A minibinder against a bacterial DUF4065 domain-containing protein

We start with a 65-residue minibinder that rests its second helix, and the long loop after it, against a bacterial DUF4065 domain-containing protein.

The target: MGRYKAIDIARWFIFRNCEDVNNGEDERMTLLKLLKLLYYAEGCSLALDKGSLFDEKIVAWEHGPVVEEVWRSFDNAYDLHTDESEMVKSLSKIRGEDKELLEDVYSVFGKYSASGLRNKTHAESPWLDATSGGRKFNSEISRQSIVEYFKENYVKN

The starting binder: QRRKWTEEEEALLEALLSKMSPEARERYLRFLERFNVPPPPLDEVSLSPEVREAIEAILEAEGYQ

Structure prediction before any mutation:
């Protein structure tokens, strides 16, 4: 059962990236990168047995996993604008424990470029299975396939 | 199956950590205690131009890249 709307998690990542951009520590995040960070955040939450962060479907597109509701929320893939009032509302909903997970995901998976994260998902079974090895797109990536992959391949001990 | 990191990946991680605040470094390392996520290859690292140049210089001095 998802605890949040995906757009609220997405806005947290946008806000977090803006802090690094303003400090000269990172480049501006694209929609491609945002969508991949959402996927990795969900996978980490599931793998830690914290349950889903969000209920929206994750769909296997050519360039990797996509939360379509979030994709539809932005009309410019290179300028992820959010009204200040909507940003404040989204950030206020995220509980401290989940915020710590999002910080972890941003700090580690966020070191990958957008294309780097895309390439990473292309080598992983959730996307590969949903796309039949990259031959067919637009199928849902099941949460079960994500949990199994992250527990087997990312979780230590 | 978890894979082992190459020497190049370990060197890149050390270079990245050297450019982080102590707080950021601690968070990164704490996450890696729970999750085996190698650092990206240098051409797939998301960094500002200034930090990227600094990382490239460190790796070049150590014989990588």
């Amino acid at each position: 059962m998802g605890r949040y709307k995906a757009i609220d998690i997405a806005r947290w990542f946008i806000f977090r990236n803006c802090e690094d951009v303003n400090n000269g520590e990172d480049e501006r995040m694209t929609l491609l990168k945002l969508l991949k960070l959402l996927y990795y955040a969900e996978g980490c939450s599931l793998a830690l047995d914290k349950g889903s962060l969000f209920d929206e479907k994750i769909v296997a597109w050519e360039h990797g996993p996509v939360v379509e509701e979030v994709w539809r929320s932005f009309d410019n893939a290179y300028d992820l604008h959010t009204d200040e009032s909507e940003m404040v509302k989204s950030l206020s909903k995220i509980r401290g424990e989940d915020k710590e997970l999002l910080e972890d995901v941003y700090s580690v998976f966020g070191k990958y470029s957008a294309s780097g994260l895309r390439n990473k998902t292309h080598a992983e079974s959730p996307w590969l299975d949903a796309t039949s090895g990259g031959r067919k797109f637009n199928s849902e990536i099941s949460r079960q396939s994500i949990v199994e992959y992250f527990k087997e391949n990312y979780v230590k001990n | 199956q978890r894979r082992k990191w190459t020497e190049e990946e370990e060197a890149l991680l050390e270079a990245l950590l050297s450019k982080m605040s102590p707080e950021a470094r601690e968070r990164y390392l704490r996450f890696l205690e729970r999750f085996n996520v190698p650092p990206p290859p240098l051409d797939e690292v998301s960094l500002s131009p200034e930090v990227r140049e600094a990382i490239e210089a460190i790796l070049e001095a150590e014989g990588y890249q």

From that helix, binder Arg27 and Arg34 form salt bridges with the target, while Tyr28 and Phe31 lie against target Val108. The loop then travels past target Tyr154, Tyr112 and Ser113 toward Asp26. Every structure and binding call here is computed, and none is measured.

Candidate 1. If we changed proline 38 to isoleucine and glutamate 44 to leucine, binding would probably be severely compromised. In the running best, the backbone of binder Pro38 hydrogen-bonds to target Tyr112, while Glu44 bonds to target Ser113 and Asn119 and touches Gly116. The candidate has no reliable pose. Losing proline's stiffness or glutamate's polar tip could be responsible, but we cannot separate them.

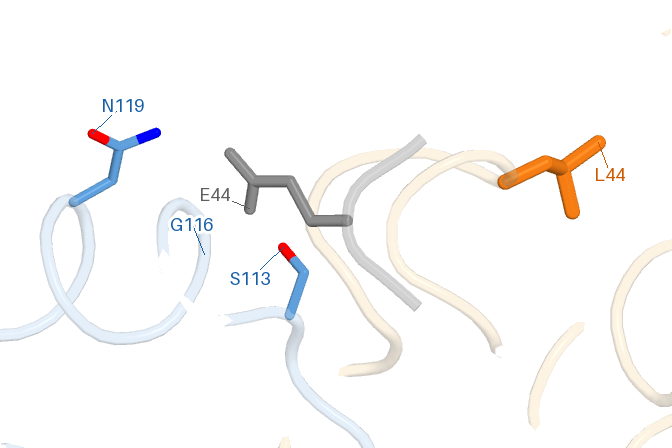
Glutamate 44 to leucine, overlaid on the earlier pose near target Ser113, Gly116 and Asn119, with the old side chain gray, the new orange and the target blue. In every panel, a dashed line is a polar contact in that particular model; only those that persist from model to model count as bonds in the text.

Candidate 2. According to the model, proline 40 to aspartate sharply decreases binding. The binder's proline ring rests against target Lys111 and Tyr112, and with aspartate no dependable pose emerges. A nearby lysine might seem to invite an acid, but this spot probably needs a nonpolar surface and a constrained backbone.

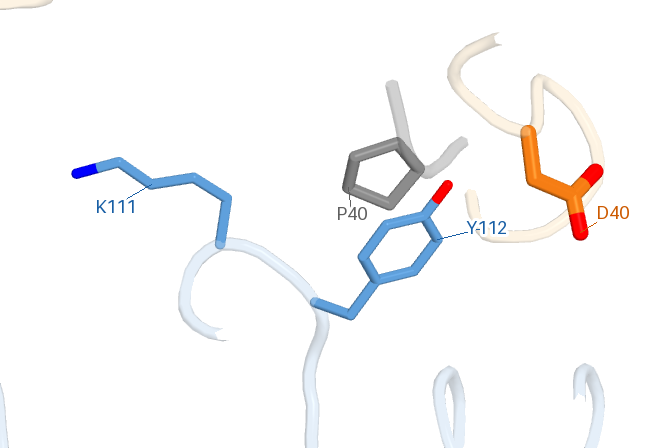
Proline 40 to aspartate, with target Lys111 and Tyr112.

Candidate 3. With glutamine 1 to glycine, predicted affinity roughly matches the running best. The glutamine at the binder's tip has no persistent contact, and glycine only grazes target Lys156, so little seems to be at stake.

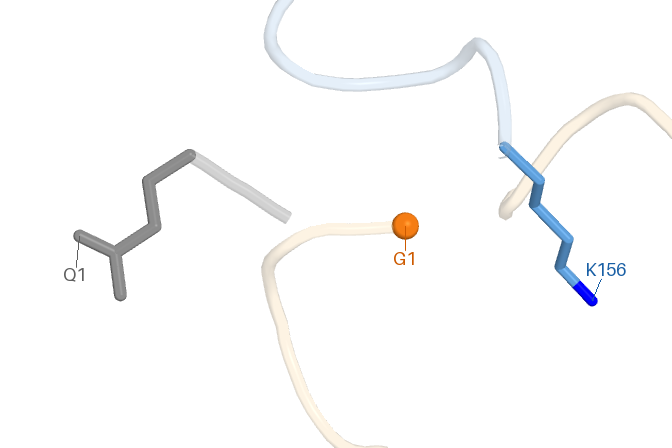
Glutamine 1 to glycine near target Lys156, with the old binder overlaid on the new pose.

Candidate 4. We evaluate valine 37 to leucine, and the computed call is neutral. This loop valine fits against target Val108, Phe109 and Tyr154. Leucine keeps the aromatic partners but loses Val108, and the binder's Tyr28, Pro38 and Pro40 also give up contacts. The patch apparently tolerates a longer hydrophobic side chain without rewarding it.

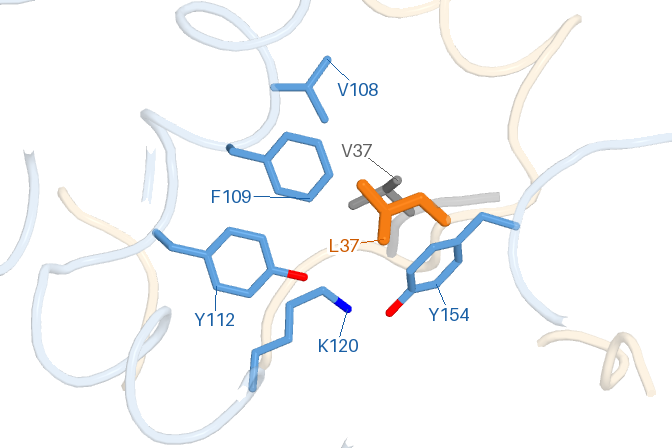
Valine 37 to leucine, with target Val108, Phe109, Tyr112, Lys120 and Tyr154.

Candidate 5. Were we to change serine 48 to asparagine, binding would probably stay much the same. Both small polar residues hydrogen-bond from the binder's loop to the backbone of target Gly24, so one plausibly stands in for the other.

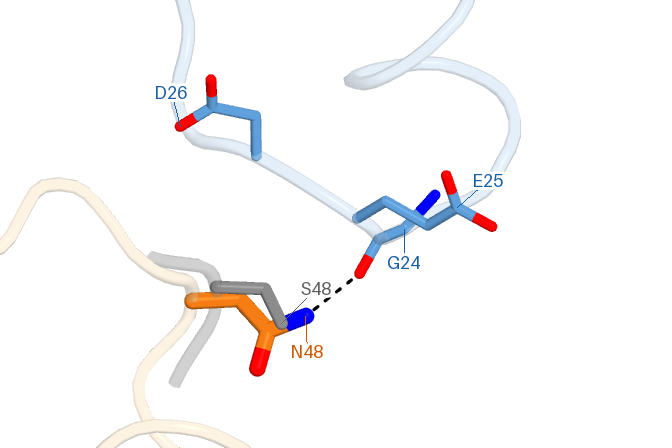
Serine 48 to asparagine, with target Gly24, Glu25 and Asp26.

Candidate 6. In the model, leucine 32 to tyrosine greatly weakens binding. This position in the second helix keeps its backbone bond to target Lys156, but the changes lie elsewhere. Binder Arg27 loses its backbone bond to target Glu100 and trades its Asp104 salt bridge for one with Glu103; Val37 leaves target Val108, and Arg34 meets target Leu48. The bulkier ring may shift how the helix sits.

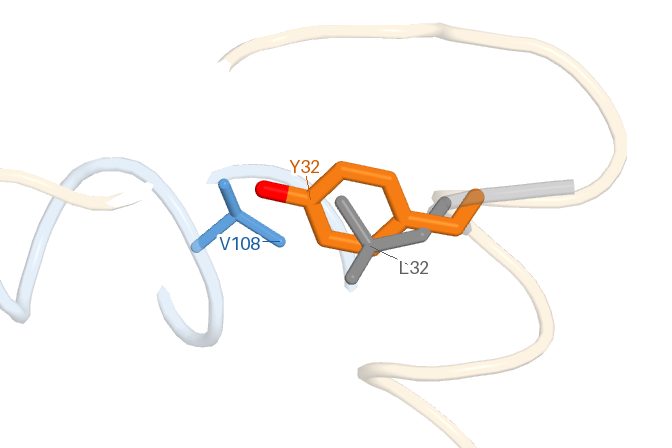
Leucine 32 to tyrosine, with target Val108.

Candidate 7. For lysine 4 to arginine with glycine 63 to aspartate, predicted affinity is level with the running best. These positions lie near opposite ends of the binder, and neither holds a lasting target contact before or after.

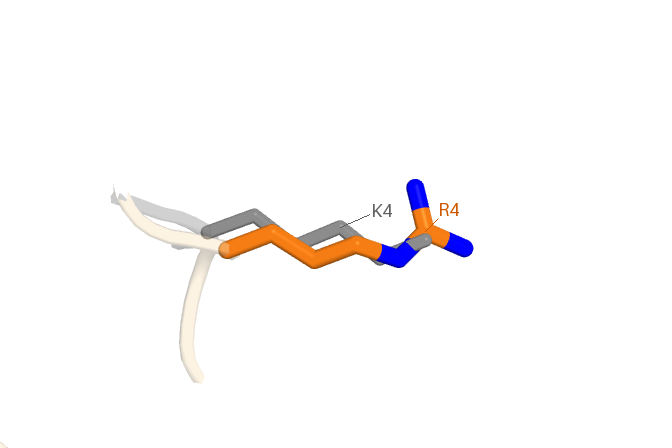
Lysine 4 to arginine, with no target residue close enough to draw.

Candidate 8. Next comes glutamate 44 to isoleucine, and the predicted effect is unfavorable. The position loses its hold on target Ser113, Gly116 and Asn119, and nearby binder Ser46 loses its bond to target Glu27. This time the swap stands alone. A branched hydrophobic side chain cannot replace the carboxylate's hydrogen bonding, and it may also unsettle the loop's backbone.

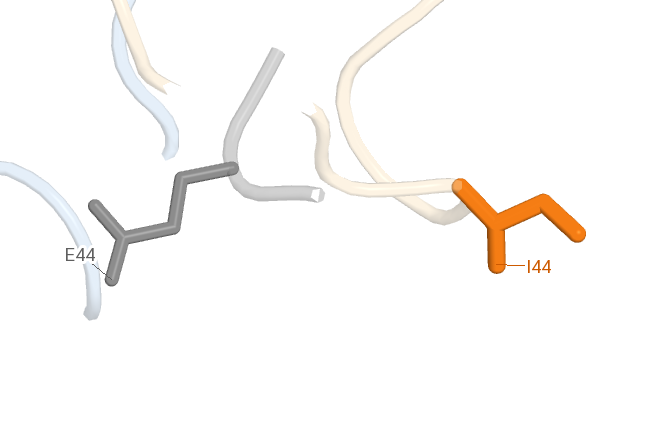
Glutamate 44 to isoleucine, with the old binder overlaid on the new pose and no target residue close enough to draw.

Candidate 9. If we changed asparagine 36 to tyrosine and leucine 47 to tyrosine, binding would likely be little affected. Binder Tyr36 retains the backbone bond to target Tyr154 and the packing on Lys156. Tyr47, like the leucine, merely brushes the acidic loop around target Asp26. A bond made through the backbone can survive a very different side chain.

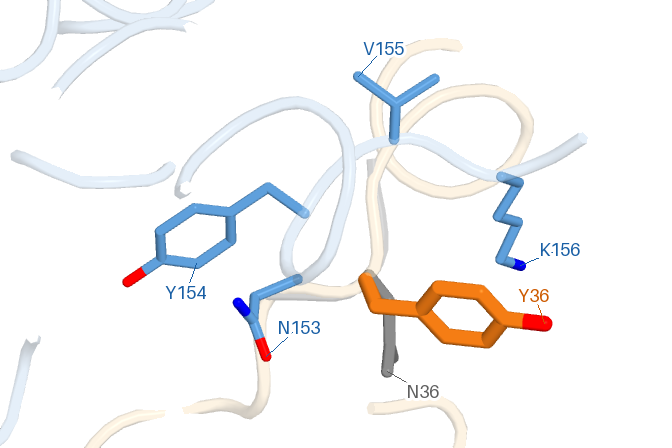
Asparagine 36 to tyrosine, with target Asn153, Tyr154, Val155 and Lys156.

Candidate 10. The model says that valine 45 to leucine with valine 51 to arginine increases binding. Both valines only skim the target. In the loop, the longer Leu45 reaches target Lys111, whose stem offers a nonpolar surface, while Arg51 in the third helix forms a salt bridge with target Glu25. Either could help, and both go into the new running best.

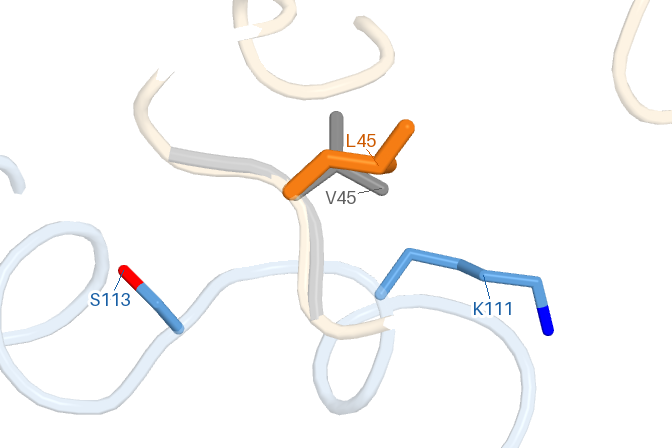
Valine 45 to leucine, with target Lys111 and Ser113.

Candidate 11. With arginine 34 to glutamate and serine 46 to aspartate, predicted affinity falls below the running best. Position 34 keeps its backbone bond to target Lys156. Binder Ser46 hydrogen-bonds to target Asp26, Glu27 and Lys33; aspartate makes a salt bridge with Lys33 but puts negative charge beside Asp26. Binder Ser48 also lets go of target Gly24. Repulsion is plausible, though either swap could be responsible.

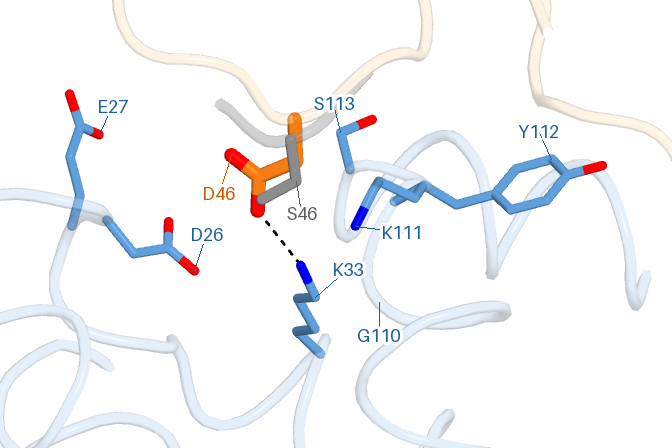
Serine 46 to aspartate, with target Asp26, Glu27, Lys33 and Gly110 through Ser113.

Candidate 12. We assess arginine 34 to asparagine with glutamate 44 to alanine, and the computed call is strongly unfavorable. The backbone bonds to target Lys156 and Ser113 survive, but alanine no longer reaches target Gly116 or Asn119. That fits a role for the binder's glutamate side chain, although losing Arg34 may also contribute.

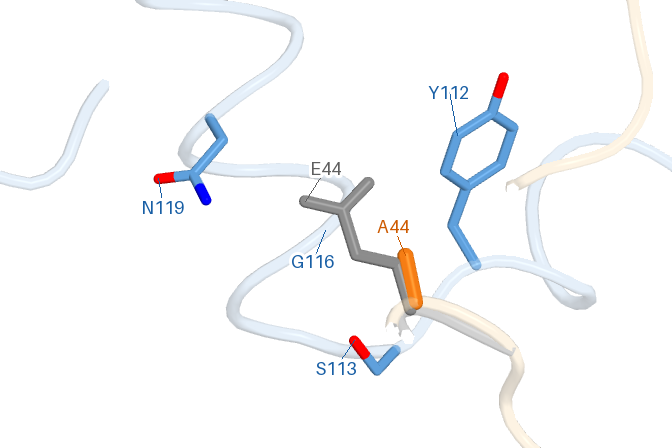
Glutamate 44 to alanine, with target Tyr112, Ser113, Gly116 and Asn119.

Candidate 13. If we changed arginine 2 to proline and leucine 47 to valine, binding would probably improve. Binder Arg2 lies against target Lys156, whereas proline settles on Asn153. Position 47 stays at the fringe of the acidic loop. Proline may steady the binder's tip, and it removes a positive charge beside a lysine, but neither swap is tested alone. Both are carried forward.

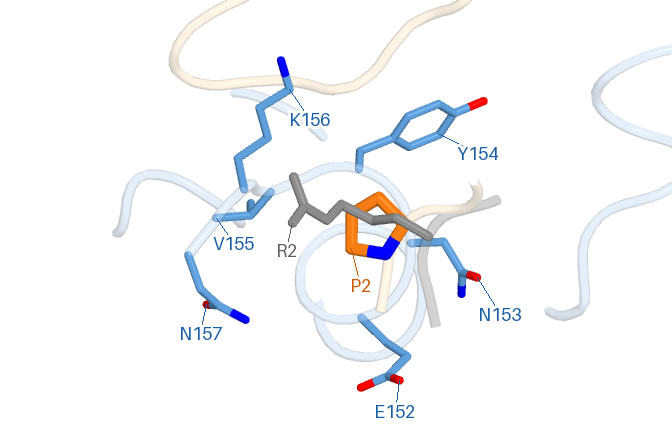
Arginine 2 to proline, with target Glu152 through Asn157.

Candidate 14. According to the model, phenylalanine 35 to isoleucine with proline 40 to tryptophan greatly decreases binding. Binder Phe35, just past the second helix, nestles among target Cys44, Ala47, Leu48, Tyr154 and Val155; isoleucine misses Ala47 and Val155. Trp40 keeps target Tyr112 and trades Lys111 for Phe109, Leu117 and Lys120, while binder Leu32 and Val37 lose contacts. An underfilled pocket or a displaced loop could outweigh what tryptophan adds.

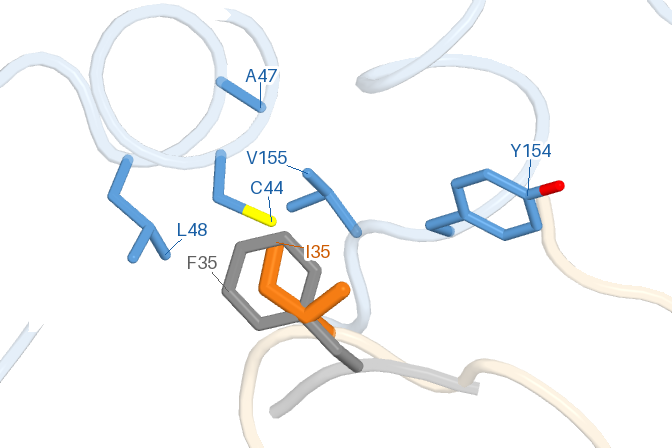
Phenylalanine 35 to isoleucine, with target Cys44, Ala47, Leu48, Tyr154 and Val155.

Candidate 15. For phenylalanine 35 to glutamate with leucine 45 to alanine, predicted affinity drops far below the running best. The model cannot place this binder with confidence. Putting a charge into the hydrophobic pocket of Phe35 is likely costly, but alanine also removes the side chain that reaches target Lys111, so the cause remains open.

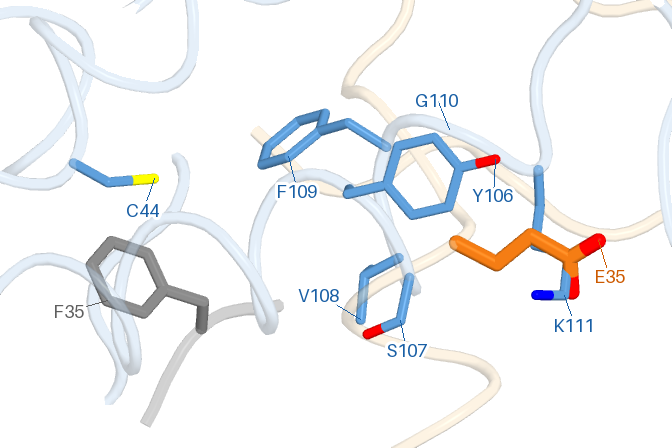
Phenylalanine 35 to glutamate, overlaid on the earlier pose, with target Cys44 and Tyr106 through Lys111.

Candidate 16. We turn to tyrosine 28 to lysine with proline 39 to valine, and the prediction is heavily unfavorable. Binder Tyr28 covers target Ser107, Val108 and Lys111. Lysine gives up that packing and brings its positive charge near Lys111, and the binder's tip loses contacts with target Glu152 and Asn153. Position 39 only grazes target Tyr112 either way. The lysine is the likelier cause, though losing proline could loosen the loop.

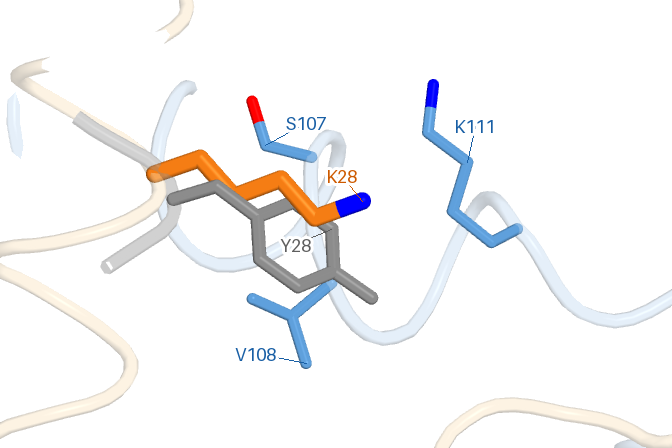
Tyrosine 28 to lysine, with target Ser107, Val108 and Lys111.

Candidate 17. If we changed arginine 51 to valine, binding would probably improve. This restores the original residue and gives up the salt bridge with target Glu25. Binder Pro2 gains target Tyr154, but Leu45 leaves target Lys111, and Ser46 loses target Asp26 and Glu27. The contacts do not explain the gain, yet the salt bridge appears dispensable. This becomes the running best.

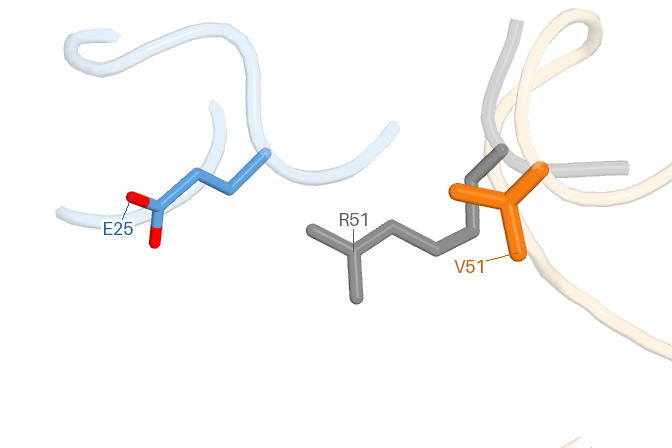
Arginine 51 to valine, with target Glu25.

That last candidate is the best overall, with a confidently modelled interface and predicted binding far better than at the start. It keeps arginine 2 to proline, valine 45 to leucine and leucine 47 to valine.

The final binder: QPRKWTEEEEALLEALLSKMSPEARERYLRFLERFNVPPPPLDELSVSPEVREAIEAILEAEGYQ

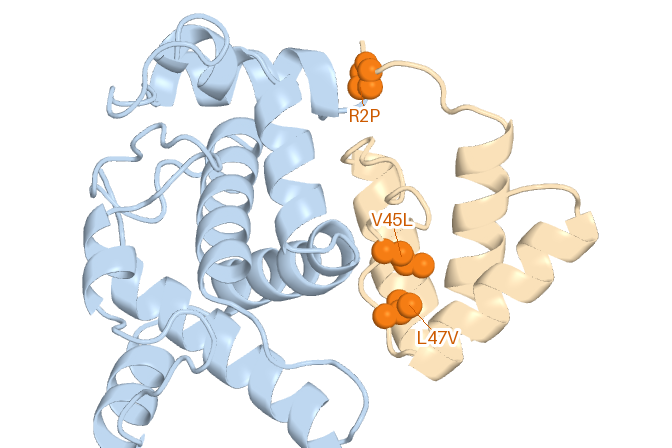
The whole final complex, target pale blue and binder pale orange, with side chains that differ from the start as orange spheres.

So what does this target want? The predictions favor a hydrophobic center: binder Tyr28 and Phe31 over target Val108, Phe35 in the pocket by target Leu48 and Tyr154, and valine or leucine at 37 against target Phe109. They favor keeping leucine at 32 and proline at 40. Around that center, they favor Glu44 reaching target Ser113 and Asn119, and a neutral hydrogen-bonding serine at 46. Binder Arg27 pairs with target Glu100 and Asp104, although it, like Phe31, is never swapped.

The predicted gains come at the margins, with Pro2, Leu45 and Val47 arriving in paired swaps and valine preferred to arginine at 51. The predictions argue against tyrosine at 32, aspartate at 40 and a nonpolar residue at 44. Less certainly, since those swaps come in pairs, they discourage shrinking or charging Phe35, removing Arg34, and placing like charges beside target Lys111 or Asp26.